The target is the DUF2147 domain-containing protein from an unclassified Sphingomonas.

Target sequence: MSTGISSTTSRVTMFSLLASALLTASIAANAATAEDAILGQWRSQERGGITAFHRCGSAICGQVVDGASLRANPDLRDVKNSDKTLRSRKVKGLVVLQNFKGGPHEWKGGPLYDPDRGMGVESGTIKMIDRNTLKVTGCFARFICQSEVMTRIR

Starting minibinder: MKFTDEKVKEYLGGEEIAEEILEGAKDKENRKTLREMLKTPNPDSYIGQLLKYAILKYLAEHPKEDNQ

The two are predicted to dock like this:
């Protein structure tokens, strides 16, 4: 009398691979929509200037599109800049927010520049308060910050 | 340029940044930062003047805190 016992089990590992594939699909889908919400044109609530956010490499940049001063003088130059060699450049189209990274609701970057005041700071933060509202914060020191609220135009 | 207390009040106008300077200046390390900022060029801009007068106002009101 003999009892032959043979056992072969080989299917358990297949279920682990399927779980990994599902996770990767979800990540790709979410990444495609995160940065699109900041792109477009935004108006400063306090000063009325219009900024367009666009991609600059892997980052977000903002440039001057329009404002009350530009409507009065389309050739407005950067005359308040502390660097005299930059004063002849046009304000329209000037990149004033550079290299902002992160999202989907908070970006950090810099420098930031304000041609109305002729001043800039090395770093700042952009927060999306809601889909139509941004808060742009620039700091002169960690305890000295100024914020500007912007509302979506398009 | 000479600014009186009245002109400082006019420039500071209840600006939130002036309140931040006054509150921050209670800390000794922040006062070091403020003194370095006074060395920065561009005192003629609006923000530069605001920073300068808020800093100078605090230091004038608390002369003995930094005699170390």

All structures and outcomes here are computed predictions of the binding interface, not measurements.

## Design 1: L22I

L22I moves a side-chain branch in helix 2 of the starting binder, which has no reliable placement on the target from which to read contacts. In the L22I variant, predicted recognition of the target is better, and it becomes the incumbent, the best design so far. I22 makes no consistent contact with the target, so direct contacts do not explain the gain.

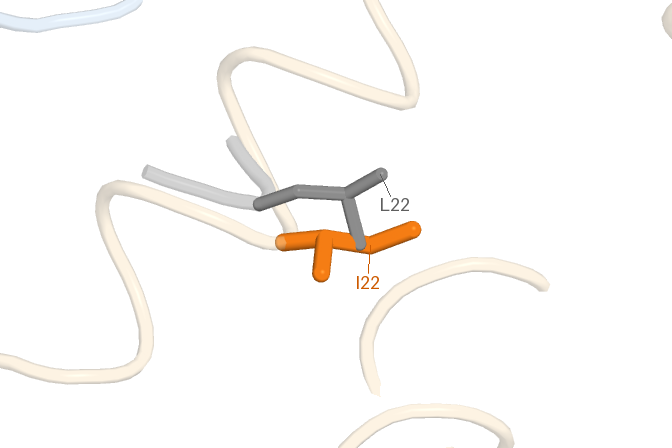
L22I, with the old binder overlaid on the new pose, the old side chain gray and the new one orange; target residues, blue in close-ups, are too distant to appear. Each close-up shows one of several predicted models, with close polar atoms joined by dashes; the text follows the consensus of the predictions, so the two can differ.

## Design 2: E20Q+K64E

Binder E20, in helix 2, rests against target I144 and hydrogen-bonds to the backbone of target C145, while binder loop residue K64 has no regular partner. Note on E20Q+K64E: predicted binding goes up, and both mutations are kept.

Q20 preserves the glutamate's contacts, E64 stays unengaged, and binder I47 gains packing against target M119. A neutral amide may suit this hydrophobic patch better than a carboxylate, but either mutation could be responsible.

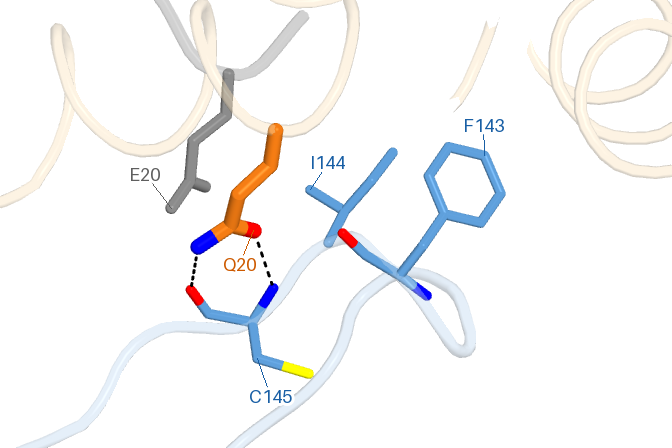
E20Q beside target F143, I144 and C145.

## Design 3: L12Q+Q20Y

Binder loop residue L12 leans on target E46, and binder Q20 meets target I144 and C145. Swap in L12Q+Q20Y and the design ends up a weaker predicted binder than the incumbent.

The binder shifts, with Q12 only grazing target E46 and Q146. Y20 lies against target F143, I144 and C145 but lacks the backbone hydrogen bond. Aromatic packing may be a poor trade for that bond, though position 12 also loses packing.

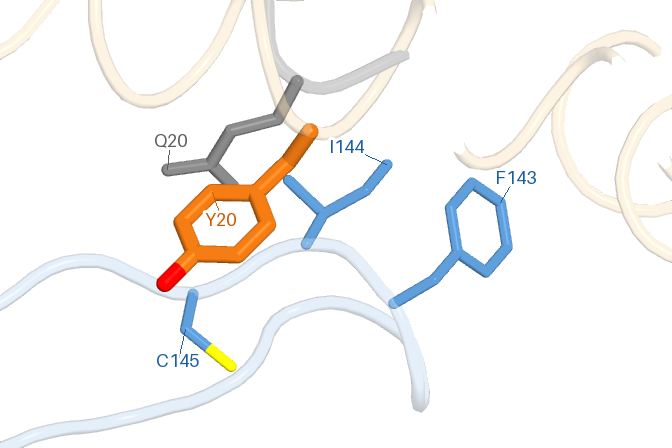
Q20Y with target F143, I144 and C145.

## Design 4: L34F+M37G

In binder helix 3, L34 touches target F143 and M37 touches target I144. In the L34F+M37G variant, modelled recognition is far poorer, and the binder can no longer be placed reliably. A rigid ring may crowd target F143, while glycine removes a hydrophobic side chain and tends to destabilize helices. Either could account for the loss.

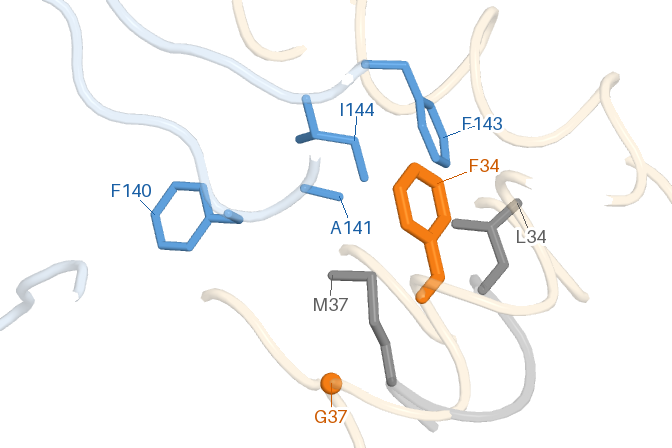
L34F+M37G overlaid on the earlier pose, with target F140, A141, F143 and I144.

## Design 5: L12P+G24A

Binder L12 contacts target E46, and G24 in binder helix 2 just brushes target F143. Note on L12P+G24A: computed binding goes down, so the incumbent stays.

P12 makes only glancing contact with target E46, R117 and Q146, while A24 presses against target F143. An added contact need not help: the methyl group may take up space that the ring needs, although this pair cannot separate the mutations.

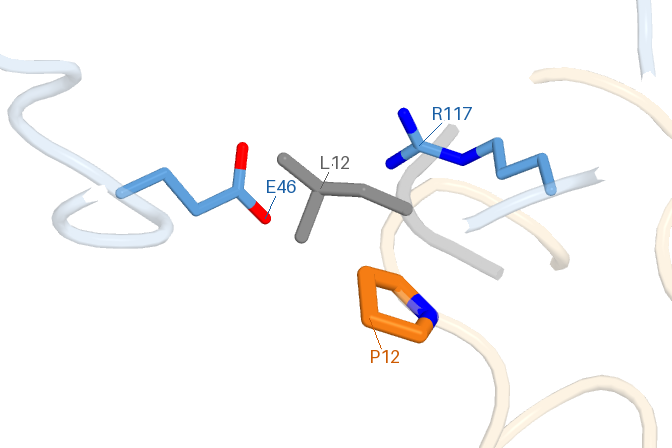
L12P near target E46 and R117.

## Design 6: Q20Y+G24S+I47A

Binder Q20 hydrogen-bonds to target C145, binder G24 skims target F143, and I47 in binder helix 4 sits against target M119 and F140. Swap in Q20Y+G24S+I47A and the binder is predicted to end up far weaker.

No dependable binding mode emerges. The design removes a hydrogen-bonding amide, enlarges the glycine and shortens a hydrophobic side chain, and any of these could contribute.

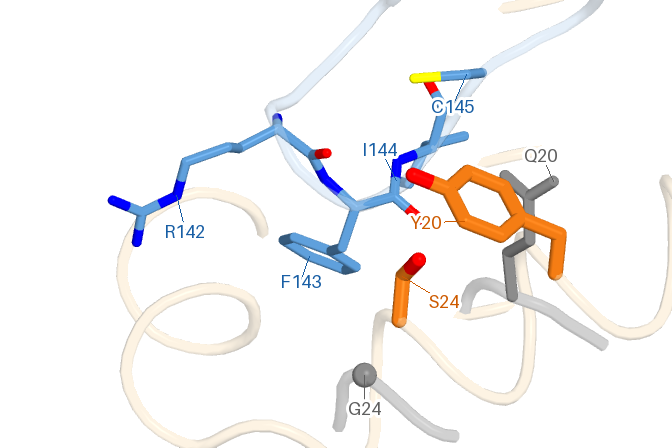
Q20Y and G24S overlaid on the earlier pose, with target R142, F143, I144 and C145.

## Design 7: L12P+P41A+G48M

Binder L12 rests on target E46, whereas binder P41, in a loop, and G48, in helix 4, have no lasting target contacts. In the L12P+P41A+G48M variant, predicted recognition is better, and all three mutations enter the incumbent.

The P12 backbone hydrogen-bonds to target R117. A41 and M48 find no steady partner, and binder I47 loses its packing against target M119. Proline may hold the loop in a shape suited to the new bond, but it makes no such bond in design 5, so any benefit seems to depend on the accompanying mutations.

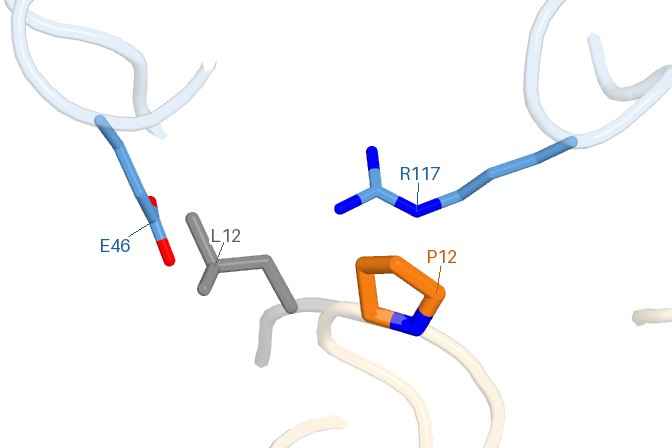
L12P with target E46 and R117.

## Design 8: G24L

G24L puts a branched side chain where the binder only lightly meets target F143. Note on G24L: predicted binding goes down sharply, leaving no trustworthy placement.

This single mutation isolates position 24. Glycine probably leaves room for the target's ring to approach helix 2, which also fits the losses in the designs carrying alanine or serine here.

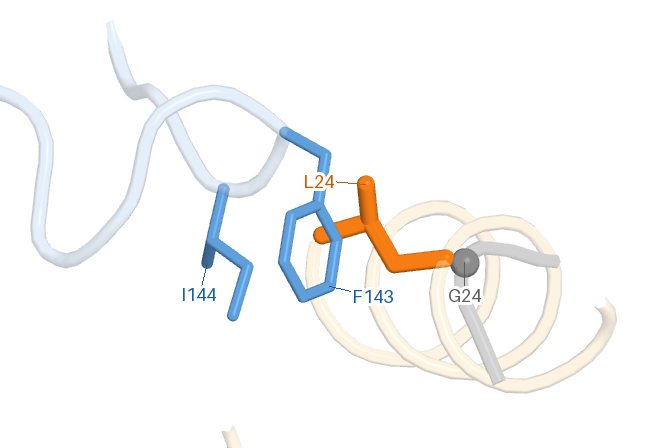
G24L overlaid on the earlier pose, beside target F143 and I144.

## Design 9: G13A+N30T+N42P

Binder G13 grazes target R117 and Q146, and N30 in binder helix 3 contacts target F143. Binder loop residue N42 nestles against target S82, hydrogen-bonding to its backbone and side chain. Swap in G13A+N30T+N42P and the modelled binder ends up far weaker, with its position uncertain.

Proline cannot reproduce asparagine's hydrogen bonds, which is one plausible cause. Restricting the glycine loop or placing a β-branched threonine in the helix could also matter.

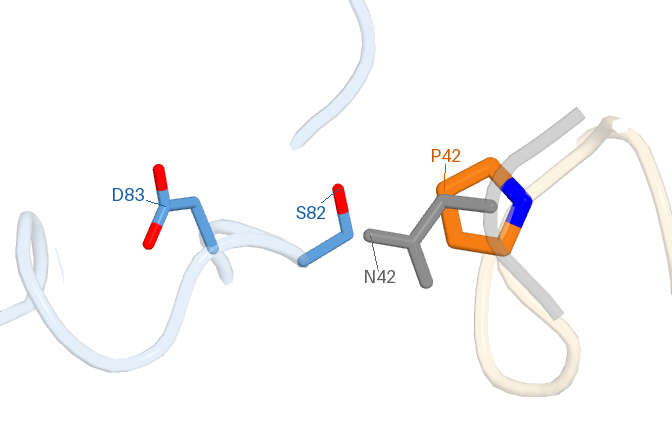
N42P overlaid on the earlier pose, with target S82 and D83.

## Design 10: I21V+L56E

I21 in binder helix 2 sits against target I144, while L56 in binder helix 4 has no persistent target contact. In the I21V+L56E variant, predicted recognition is far better, making this the new incumbent.

V21 still reaches target I144, although binder M37 no longer does. Binder P12 gains packing against target R117, and binder D44 gains packing and a salt bridge with target K84. The smaller valine may let the binder settle closer, or the added negative charge may favor this lysine- and arginine-rich site. Neither mutation is tested alone.

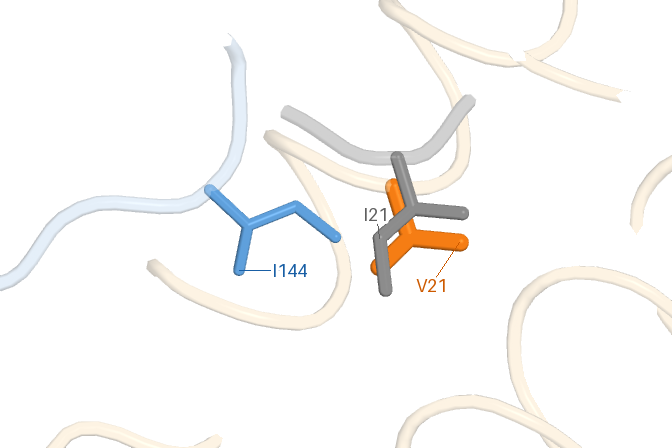
I21V next to target I144.

## Design 11: G24Q+N30D+I47H

Binder G24 and N30 border target F143, and in this incumbent I47 contacts both target M119 and F140. Note on G24Q+N30D+I47H: expected binding falls steeply.

The complex has no convincing arrangement. Glutamine probably fills the space that glycine leaves open, while aspartate and histidine bring charge or polarity against nonpolar side chains that cannot replace lost water.

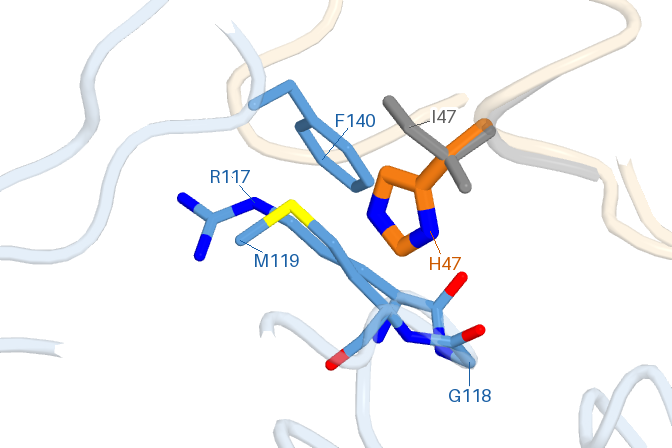
I47H overlaid on the earlier pose, with target R117, G118, M119 and F140.

## Design 12: L51H

L51 in binder helix 4 makes a hydrophobic contact with target I144. Swap in L51H and the design ends up a far weaker binder in the prediction.

H51 touches target F140 as well as I144, while binder P12 loses its packing against target R117. The likely cost is burying a polar imidazole among hydrophobic groups, suggesting that matching the chemistry matters more than reaching another neighbor.

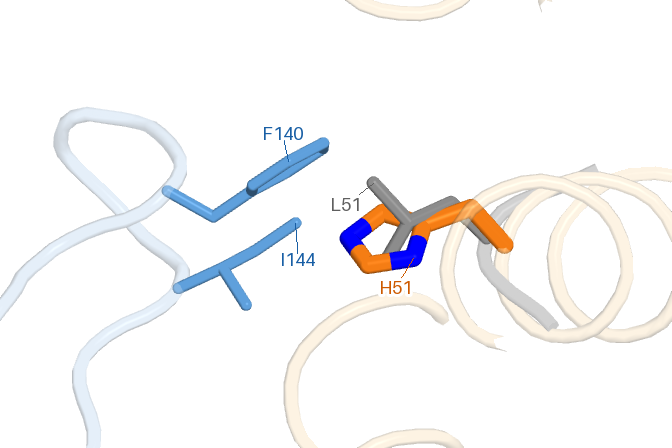
L51H with target F140 and I144.

## Design 13: P12Q+Y46R

Binder P12 lies against target D116 and R117, with a backbone hydrogen bond to the latter, and Y46 in binder helix 4 rests on target K80. In the P12Q+Y46R variant, computed recognition is much poorer.

Q12 merely brushes target E46, R117 and Q146, and R46 has no stable contact. Binder Y11 loses its hydrogen bond and packing with target R117, and binder D44 loses its packing with target K84. The loop may loosen without proline, and target K80 may repel the arginine.

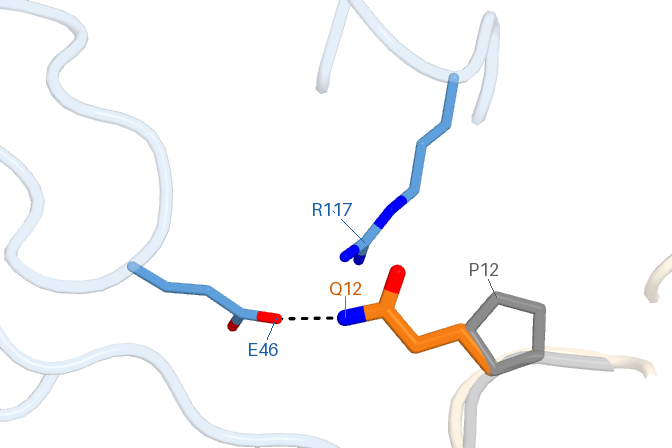
P12Q, with the old binder overlaid on the new pose, near target E46 and R117.

## Design 14: I17Q+N30F+I47F

I17 in binder helix 2 touches target Q146, binder N30 meets target F143, and binder I47 meets target M119 and F140. Note on I17Q+N30F+I47F: predicted binding drops a long way.

The binder has no well-defined placement. The phenylalanines may be too bulky even for a hydrophobic surface, and glutamine may pack less well than isoleucine.

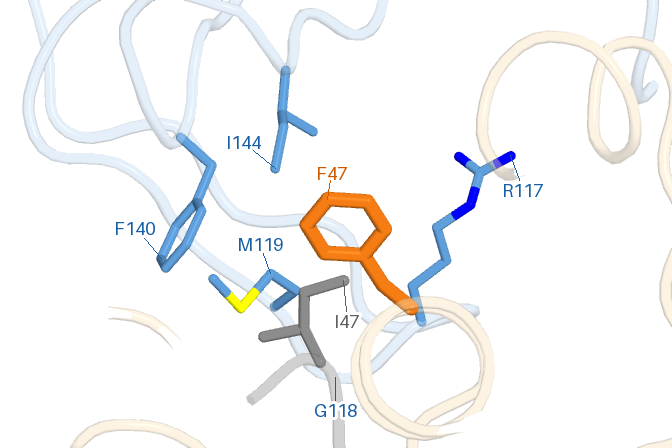
I47F with target R117, G118, M119, F140 and I144.

## Design 15: P12L+E16S+E64K

Binder P12 engages target D116 and R117, binder E16 skims target Q146, and binder E64 has no regular partner. Swap in P12L+E16S+E64K, which restores the starting residues at 12 and 64, and the binder is expected to end up far weaker.

L12 only grazes target R117 and Q146, and neither S16 nor K64 holds a contact. Packing also disappears between binder D44 and target K84, and between binder M48 and target F140. As in design 13, removing proline may unsettle the loop, though the loss of negative charge could contribute.

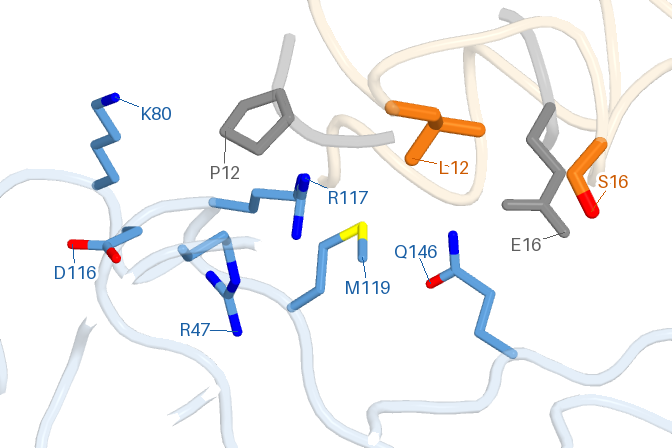
P12L and E16S with target R47, K80, D116, R117, M119 and Q146.

## Design 16: N30F+L34A+D44W

Binder N30 and L34 both touch target F143. Binder loop residue D44 lies against target K84, forms a salt bridge with it, and hydrogen-bonds through its backbone to target R87. In the N30F+L34A+D44W variant, predicted recognition is far poorer.

The binder moves: F30 now meets target I144, A34 and W44 hold no contacts, and binder M37 leaves target F140. Losing the charge pair and disturbing the packing around target F143 are both plausible causes.

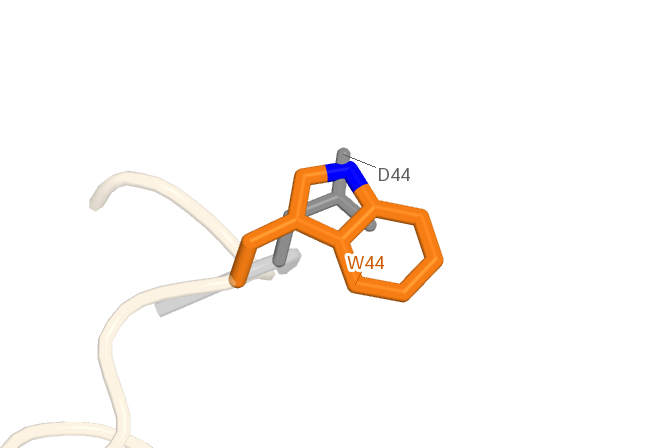
D44W, with the old binder overlaid on the new pose and no target residue near enough to draw.

## What the predictions favor

The best overall is design 10, predicted to bind far better than the start. It carries L12P+E20Q+I21V+L22I+P41A+G48M+L56E+K64E.

Final sequence: MKFTDEKVKEYPGGEEIAEQVIEGAKDKENRKTLREMLKTANPDSYIMQLLKYAIEKYLAEHPEEDNQ

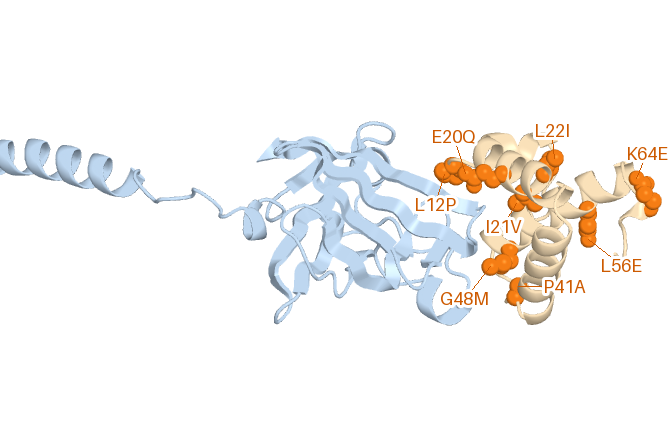
The final complex, with the target pale blue, the binder pale orange and side chains that differ from the start as orange spheres.

The predictions favor a close-fitting, nonpolar surface around the target loop bearing F140, F143 and I144. Binder V21 and L51 meet target I144, binder M37, I47 and M48 meet target F140, and I47 also reaches target M119. Target F143 rests against binder L34 and the neutral N30, with G24 apparently leaving it room.

Around this core, the favored binder bonds to the target backbone: Q20 to target C145, N42 to target S82 and Y11 to target R117. It also places proline at 12 against target D116 and R117, an acidic side chain at 44 against target K84, isoleucine at 17 against target Q146, and tyrosine at 46 against target K80.

The clearest things to avoid, each shown by a single mutation, are bulk at binder position 24 and a polar ring at 51. Combined mutations argue more tentatively against aromatic rings at binder positions 20, 30, 34 and 47, against shortening L34, M37 or I47, and against replacing P12, N42, D44 or Y46.